Nanobody variants against an HTH Crp-type protein from Hydrogenophaga

The starting design is a 113-residue nanobody that sits with its three CDRs against a patch of helix, strand and loop on the target, an HTH Crp-type domain-containing protein from Hydrogenophaga. All structures and binding outcomes here are computed, not measured. Residues are numbered sequentially along each chain, without an antibody numbering scheme.

Target: MTRTTAPSPSPSTRCQVCAARQNCLIGRLPRARQVRIDPWIGEVEFHKGDTLQVEGVSTEVVRPVKLGTVMLTRQGPDGVARPVGIVGRGHLLGQWRLLDLPTGVGAMALSSGRVCELPASALGGPWLQDPVFLAALHSGMAHSYSRLADWAQIMRLRGLPRQLVATLMLLEEEQGAGAVRLPSHAALAAVLNTTRESVARTLRQLETDGFIRRIDRWHAALSGSHRVVFDDAALKG

Starting design: DVQLVESGGGLVQPGGSLRLSCAASESIAGINLMAWYRQGPGEQRELVAVIARGGAALYADSVKGRFTISRDNAKNMVYLLMSNLRPEDTAVYYCNRLGGRPWGQGTQVTVSS

Co-folded model of the target and the binder:
């Protein structure tokens, strides 16, 4: 005799009002499917420094990011884990488990934030036979691929000033706000493979040159002229 | 972070019942997914049951229909009611948040005739 203790489906407004909806695996699903998943979802806060995902370790949870900034890492052939990008709302953590694959990247919080959390096993079996769910999963994976390609492209820009402006443009797009919440200078230095001092100096120069405006310790805005930074004549170095 | 202490294990005959308890040192109302795991002699630790904050529950196929996970957020307790126990249920049982570390000492369940 088999019993299920799953609660009855109920209407949900969680995803309808979520700012991460467009890029979120769950947020992309039709309402009927969201209602079936909602009993498993809990919103969980995280804090700067928290480990959200461990490379190579099978995860048991799926965590769409609702708010906050997360550093992704990947172990190199020398055994050292290095930053490979910074991601934010809509990014899916734990997706590897849905495909029965080892976790491909580590993830660590760079800010306080929130995730939606649900067991990976609640999205197994029949869900993986559902073309609507598969389309949403593929769309989320395509978004994740594009974000990592953006970071690879940023690293090919010549000079830290261009790299930092491009980083701010990416974070602005992810955060959906003109006042961009910046990671620490140490985190920016790590992902851009440079020193904290160089980041600090270059951000000051970008501000002096009018490409960015510091709003407070943690926020900056791109100026309307920031794209000029990609002209060689705009930079002195 | 949250300390979890398992209890309620013991020696029981096949077909018997036990109720395991997991006491948390802090509020579990902020923890969405609580779980019971077990590790039998010479075996790897395996997931037995998961319960969400709102009460939705999921079970390993080997225990479905025989075990019931529940939680009391007000008392910071998680329970595993085990019925119709079999010798293969013999294991150390652990409570944790799903995917959590470190492990507590667990509680031994021994099912033998």
């Amino acid at each position: 005799m088999t019993r299920t203790t799953a609660p009855s489906p109920s209407p949900s407004t969680r995803c309808q009002v979520c700012a991460a909806r467009q890029n979120c695996l769950i947020g992309r699903l039709p309402r009927a499917r969201q209602v079936r998943i909602d009993p498993w979802i809990g919103e969980v806060e995280f804090h700067k420094g928290d480990t959200l995902q461990v490379e190579g370790v099978s995860t048991e949870v799926v965590r769409p990011v609702k708010l906050g900034t997360v550093m992704l890492t990947r172990q190199g052939p020398d055994g050292v884990a290095r930053p490979v990008g910074i991601v934010g709302r809509g990014h899916l953590l734990g997706q590897w488990r849905l495909l029965d694959l080892p976790t491909g990247v580590g993830a660590m919080a760079l800010s306080s934030g929130r995730v939606c959390e649900l067991p990976a096993s609640a999205l197994g079996g029949p869900w993986l036979q559902d073309p609507v769910f598969l389309a949403a999963l593929h769309s989320g994976m395509a978004h994740s691929y594009s974000r990592l390609a953006d970071w690879a492209q940023i690293m090919r820009l010549r000079g830290l000033p261009r790299q930092l402006v491009a980083t701010l443009m990416l974070l602005e797009e992810e955060q959906g706000a003109g006042a961009v919440r910046l990671p620490s200078h140490a985190a920016l230095a790590a992902v851009l493979n440079t020193t904290r001092e160089s980041v600090a100096r270059t951000l000051r120069q970008l501000e002096t040159d009018g490409f960015i405006r510091r709003i407070d310790r943690w926020h900056a805005a791109l100026s309307g002229s920031h794209r000029v930074v990609f002209d060689d004549a705009a930079l002195k170095g | 972070d949250v300390q979890l202490v398992e209890s309620g294990g013991g020696l029981v005959q096949p077909g018997g019942s036990l109720r395991l308890s997991c006491a948390a040192s802090e509020s579990i109302a902020g923890i969405n997914l609580m779980a019971w795991y077990r590790q039998g002699p010479g075996e790897q630790r395996e997931l037995v049951a998961v319960i969400a904050r709102g009460g939705a529950a999921l079970y390993a196929d080997s225990v479905k229909g025989r075990f019931t996970i529940s939680r009391d957020n007000a008392k910071n307790m998680v329970y595993l009611l085990m019925s119709n126990l079999r010798p293969e249920d013999t294991a150390v049982y652990y409570c944790n948040r799903l995917g959590g570390r470190p492990w507590g000492q667990g509680t031994q369940v021994t099912v033998s005739s």

In CDR1, Asn32 hydrogen-bonds to the backbone of target Trp40 and Glu117, and Leu33 rests on target Glu117, Leu118 and Pro119. CDR2 residues Ala52, Ala56 and Leu58 surround the helical target Trp40. Leu98 in CDR3 covers target Glu60, Val61 and Pro119, and framework Tyr37 hydrogen-bonds to that same Glu60. Each variant is compared with the parent sequence, the best design up to that point.

Variant 1. Ala52Ser adds a hydroxyl to a CDR2 residue that lies against target Trp40. The variant ranks about level with the parent sequence and is not kept. Serine retains that contact and hydrogen-bonds to the backbone of target Pro39, a gain perhaps offset by the cost of taking a hydroxyl out of water.

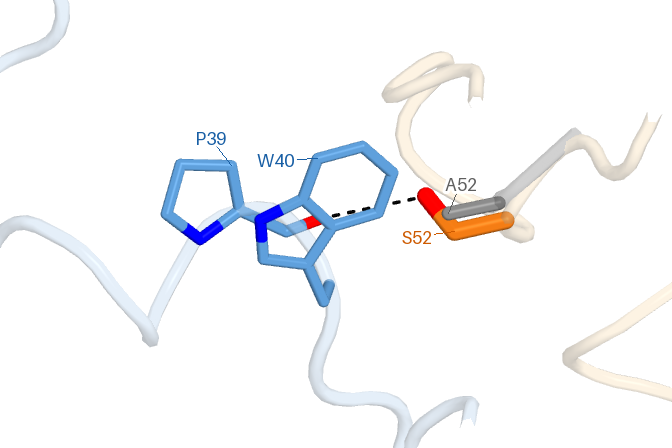
Ala52Ser beside target Pro39 and Trp40, with the old side chain gray, the new one orange and target residues blue. Only one of the repeated predictions is pictured each time, with dashes for its possible hydrogen bonds; the discussion ignores those that don't recur across predictions.

Variant 2. Asn32Phe+Ala57Thr replaces the asparagine bonded to the backbone of target Trp40 and Glu117, along with a CDR2 alanine that only grazes target Trp40. It ranks far worse, and no reliable binding arrangement is predicted. A phenyl ring is bulky and cannot make the amide's hydrogen bonds, so Phe32 is the likelier cause, although the edits are not separated.

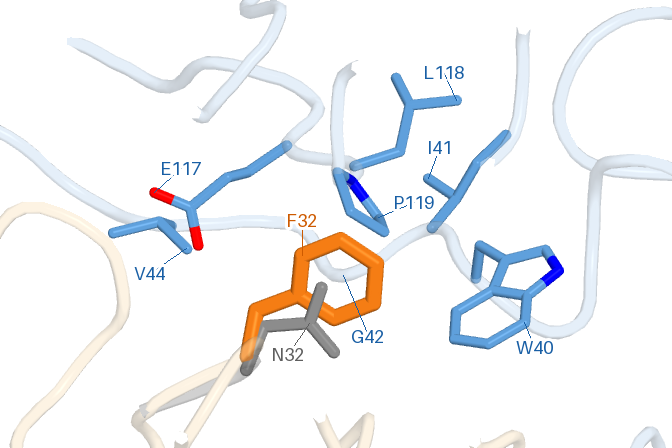
Asn32Phe laid onto the parent pose, among target Trp40, Gly42, Glu117 and neighboring residues.

Variant 3. Arg53Asn+Gly99Asp alters a CDR2 arginine at the fringe of target Gly42 to Val44 and a CDR3 glycine just within reach of target Glu60. The pair is superior by the score, and both edits enter the parent sequence. Asn53 makes no lasting contact, but Asp99 settles against target Thr59, Glu60 and Val61, hydrogen-bonding to the threonine and to the backbone of the other two. Binder Leu33 gains target Val61, while Tyr37 lets go of target Glu60. A carboxylate is well suited to accepting bonds from backbone amides, which plausibly explains the gain, though removing the arginine may contribute.

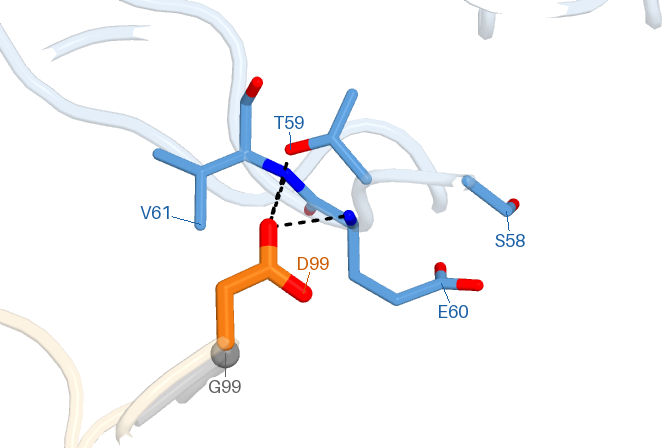
Gly99Asp beside target Ser58, Thr59, Glu60 and Val61.

Variant 4. Gly30Ile+Leu98Ser changes a CDR1 glycine that brushes target Val44 and the leucine covering target Glu60, Val61 and Pro119. The result is far inferior by the score. Ile30 finds no stable partner, and Ser98 makes only a main-chain hydrogen bond with target Glu60. The nanobody shifts, and Asp99 gives up its bonds to target Thr59 and Glu60 while forming a salt bridge with target Arg63. Lost nonpolar packing probably unseats CDR3, but Ile30 may share the blame.

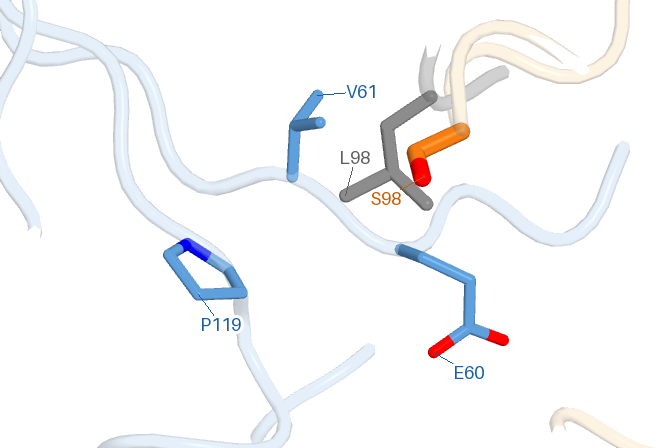
Leu98Ser with target Glu60, Val61 and Pro119.

Variant 5. Ala52Ser+Leu58Gln edits two residues that touch target Trp40, with Leu58 also reaching target Ser121. This combination ranks better and becomes the parent sequence. Ser52 again bonds to the backbone of target Pro39, and Gln58 keeps the leucine's contacts while hydrogen-bonding to target Ser121. The pose moves, bringing binder Val50 onto target Trp40. Glutamine likely fits because its stem can lie along the ring while its amide meets the serine. Ala52Ser alone was neutral in an earlier background, which points to Gln58 or to the two acting together.

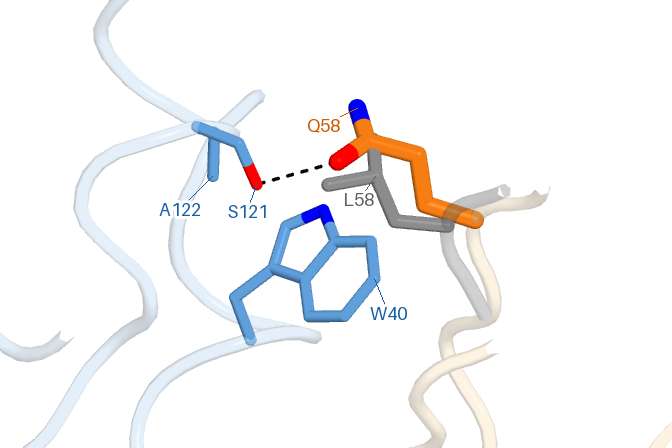
Leu58Gln with target Trp40, Ser121 and Ala122.

Variant 6. Gln58His+Asp99Thr replaces the glutamine bonded to target Ser121 and the aspartate bonded to target Thr59, Glu60 and Val61. It ranks far below the parent sequence. His58 stays on target Trp40, adds Ala122 and bonds to the backbone of Ser121, whereas Thr99 touches only target Val61. The lost hydrogen bonds at position 99 are the more apparent cost, although neither edit is tested alone.

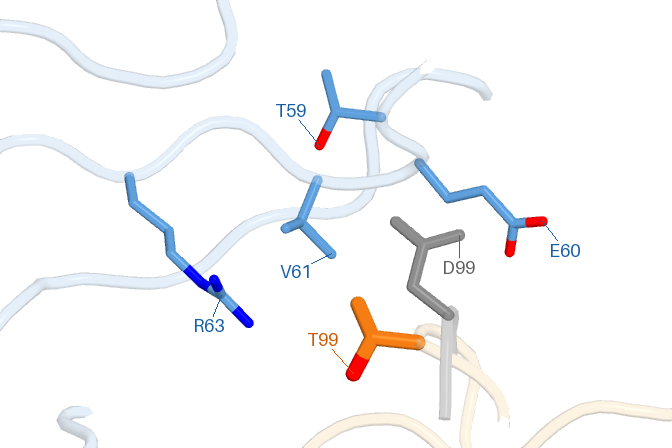
Asp99Thr with target Thr59, Glu60, Val61 and Arg63.

Variant 7. Ala56Met lengthens a CDR2 side chain that rests on target Pro39 and Trp40. By the score, this single edit is much inferior. Methionine touches the same two residues, and binder Gln58 even gains a bond to the backbone of target Ser121, so the contacts do not explain the drop. Crowding, or the cost of ordering a flexible side chain, is possible.

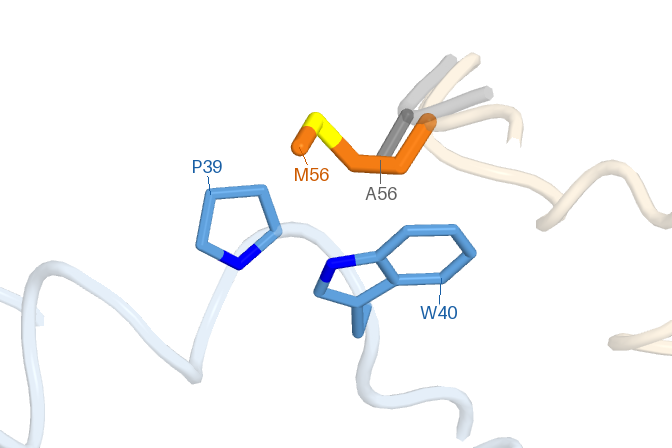
Ala56Met beside target Pro39 and Trp40.

Variant 8. Gly54Ser adds a side chain where CDR2 passes lightly over target Pro39. The ranking is essentially unchanged, and the parent sequence stands. Ser54 hydrogen-bonds to the backbone of that proline, but a bond at the edge of the interface may be worth little more than one to water.

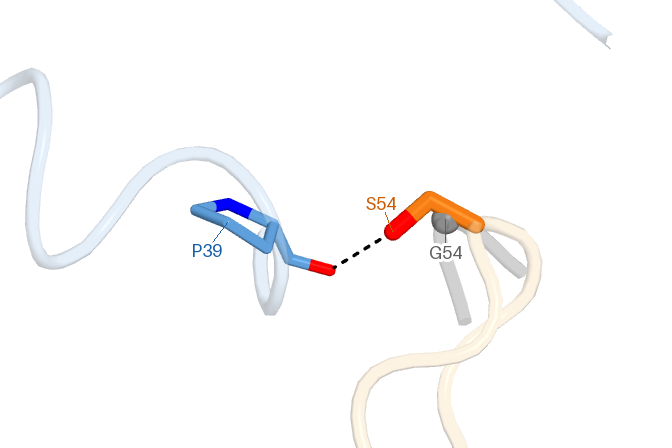
Gly54Ser next to target Pro39.

Variant 9. Ser52Tyr+Gln58Trp puts aromatic rings at two positions that flank target Trp40 and bond to target Pro39 and Ser121, respectively. The variant ranks far worse. Its placement on the target is too uncertain to assign contacts. The space around the target tryptophan may be too tight for one or both rings.

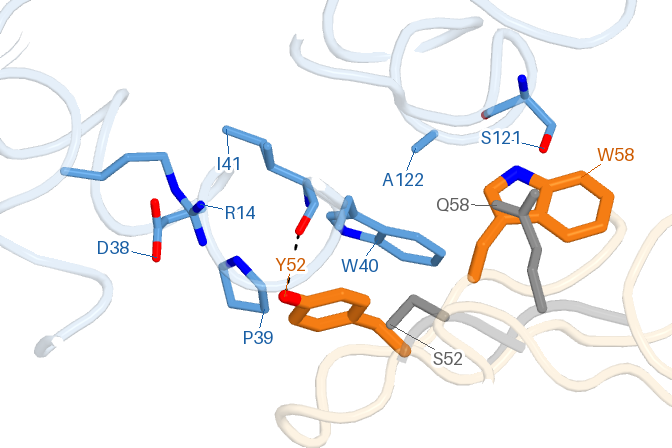
Ser52Tyr+Gln58Trp with target Pro39, Trp40, Ser121 and nearby residues.

Variant 10. Val50Asp+Ser52Gly changes two CDR2 residues lying against target Trp40, the serine also being bonded to target Pro39. A far worse ranking follows, with no dependable model of the complex. Placing a charge against the ring is probably costly, and glycine removes a side chain that supported it. Either could be responsible.

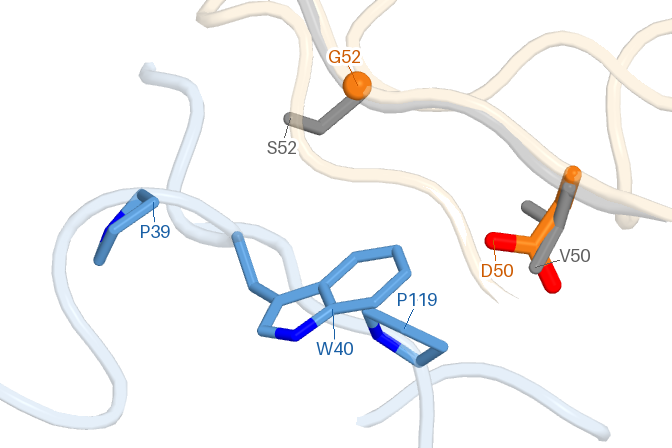
Val50Asp+Ser52Gly laid onto the parent pose, with target Pro39, Trp40 and Pro119.

Variant 11. Ser52Arg+Gln58Leu again replaces the partners of target Pro39 and Ser121 on either side of target Trp40. It is heavily inferior by the score, and the prediction does not settle on a trustworthy pose. Leu58 was accommodated in the starting design, so suspicion falls on the long, charged Arg52, in keeping with limited room at that position.

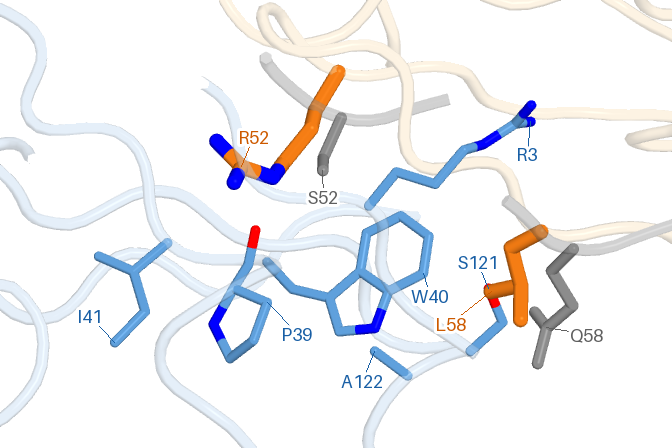
Ser52Arg+Gln58Leu with target Pro39, Trp40, Ser121 and surrounding residues.

Variant 12. Leu33Asn substitutes a polar side chain for the leucine nestled among target Val61, Glu117, Leu118 and Pro119. This edit ranks far worse. Asn33 keeps only Pro119 of those four and bonds to the backbone of target Trp40. Binder Asn32 trades its bond to target Glu117 for others, and Ser52 and Ala56 lose target Pro39. New polar contacts apparently cannot replace the leucine's fit on this largely nonpolar patch.

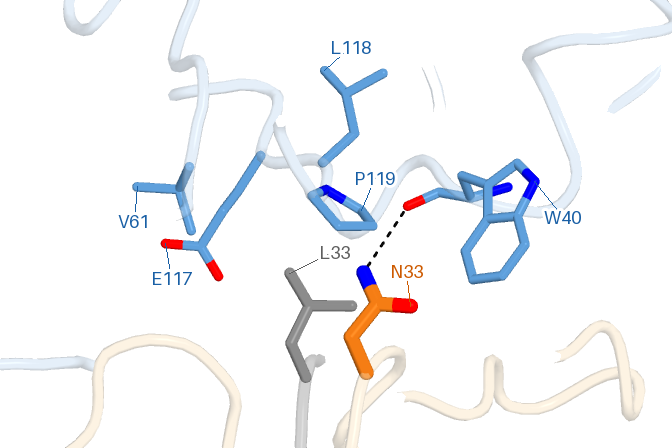
Leu33Asn with target Trp40, Val61, Glu117, Leu118 and Pro119.

Variant 13. Tyr59Ser shrinks a CDR2 residue that has no persistent contact with the target. The variant ranks better and is carried forward. Ser59 also stays clear of the target, so contacts give no explanation. An indirect effect on the neighboring Gln58 or on the shape of CDR2 is conceivable.

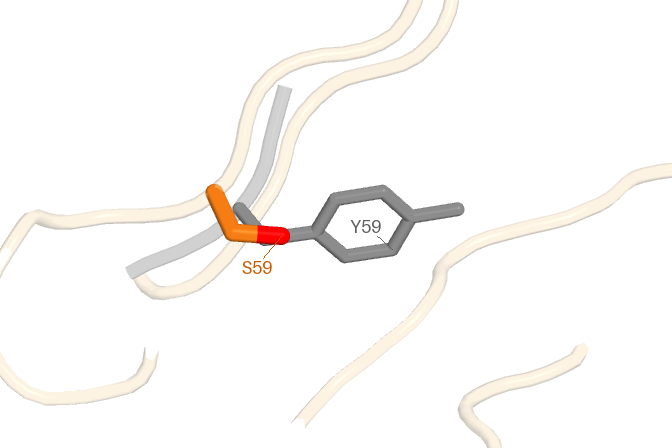
Tyr59Ser, with no target residue close enough to be drawn.

Variant 14. Ile51Met+Asp99Leu changes a CDR2 isoleucine marginally in contact with target Trp40 and the aspartate bonded to target Thr59, Glu60 and Val61. The score places it far behind the parent sequence. Met51 has no consistent contact, and Leu99, like Thr99 before it, retains only target Val61. That repetition suggests the carboxylate matters, although a second edit accompanies it both times.

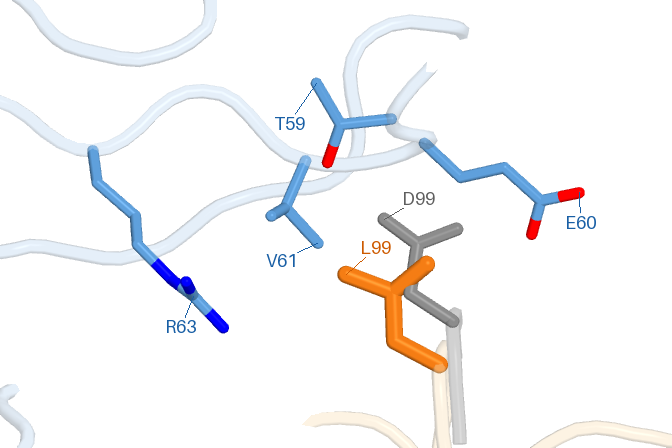
Asp99Leu with target Thr59, Glu60, Val61 and Arg63.

The best design is variant 13, which carries Ala52Ser+Arg53Asn+Leu58Gln+Tyr59Ser+Gly99Asp. It ranks far better than the starting design, and its interface is predicted with confidence.

Final design: DVQLVESGGGLVQPGGSLRLSCAASESIAGINLMAWYRQGPGEQRELVAVISNGGAAQSADSVKGRFTISRDNAKNMVYLLMSNLRPEDTAVYYCNRLDGRPWGQGTQVTVSS

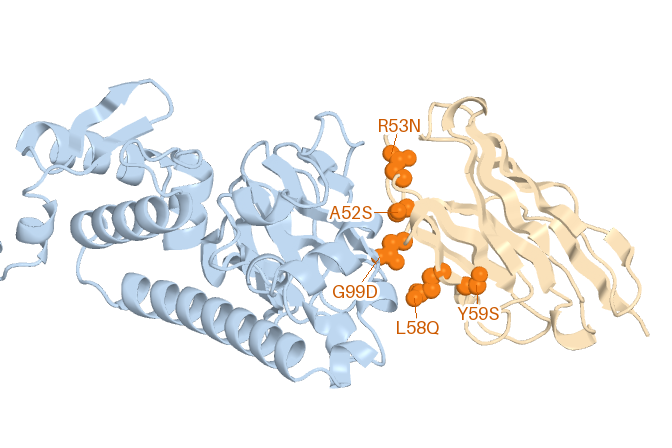
The final complex, with the target pale blue, the binder pale orange and side chains that differ from the start shown as orange spheres.

The predictions favor a binder that keeps leucines at 33 and 98 over target Val61 and Pro119, with Asn32 bonded to the backbone of target Trp40 and Glu117. Around target Trp40, they favor compact, uncharged side chains at binder positions 50, 52 and 56, and a glutamine at 58 that also reaches target Ser121. Target Thr59 to Val61 is best served by a short hydrogen-bond acceptor, Asp99. Serine is preferred to tyrosine at binder position 59, for reasons that remain unclear. The changes to avoid, several inferred from paired edits, are bulk at 32, 52 or 56, charge against the tryptophan, polar replacements for the two leucines, and loss of the carboxylate at 99. An added hydrogen bond alone does not reliably improve predicted binding.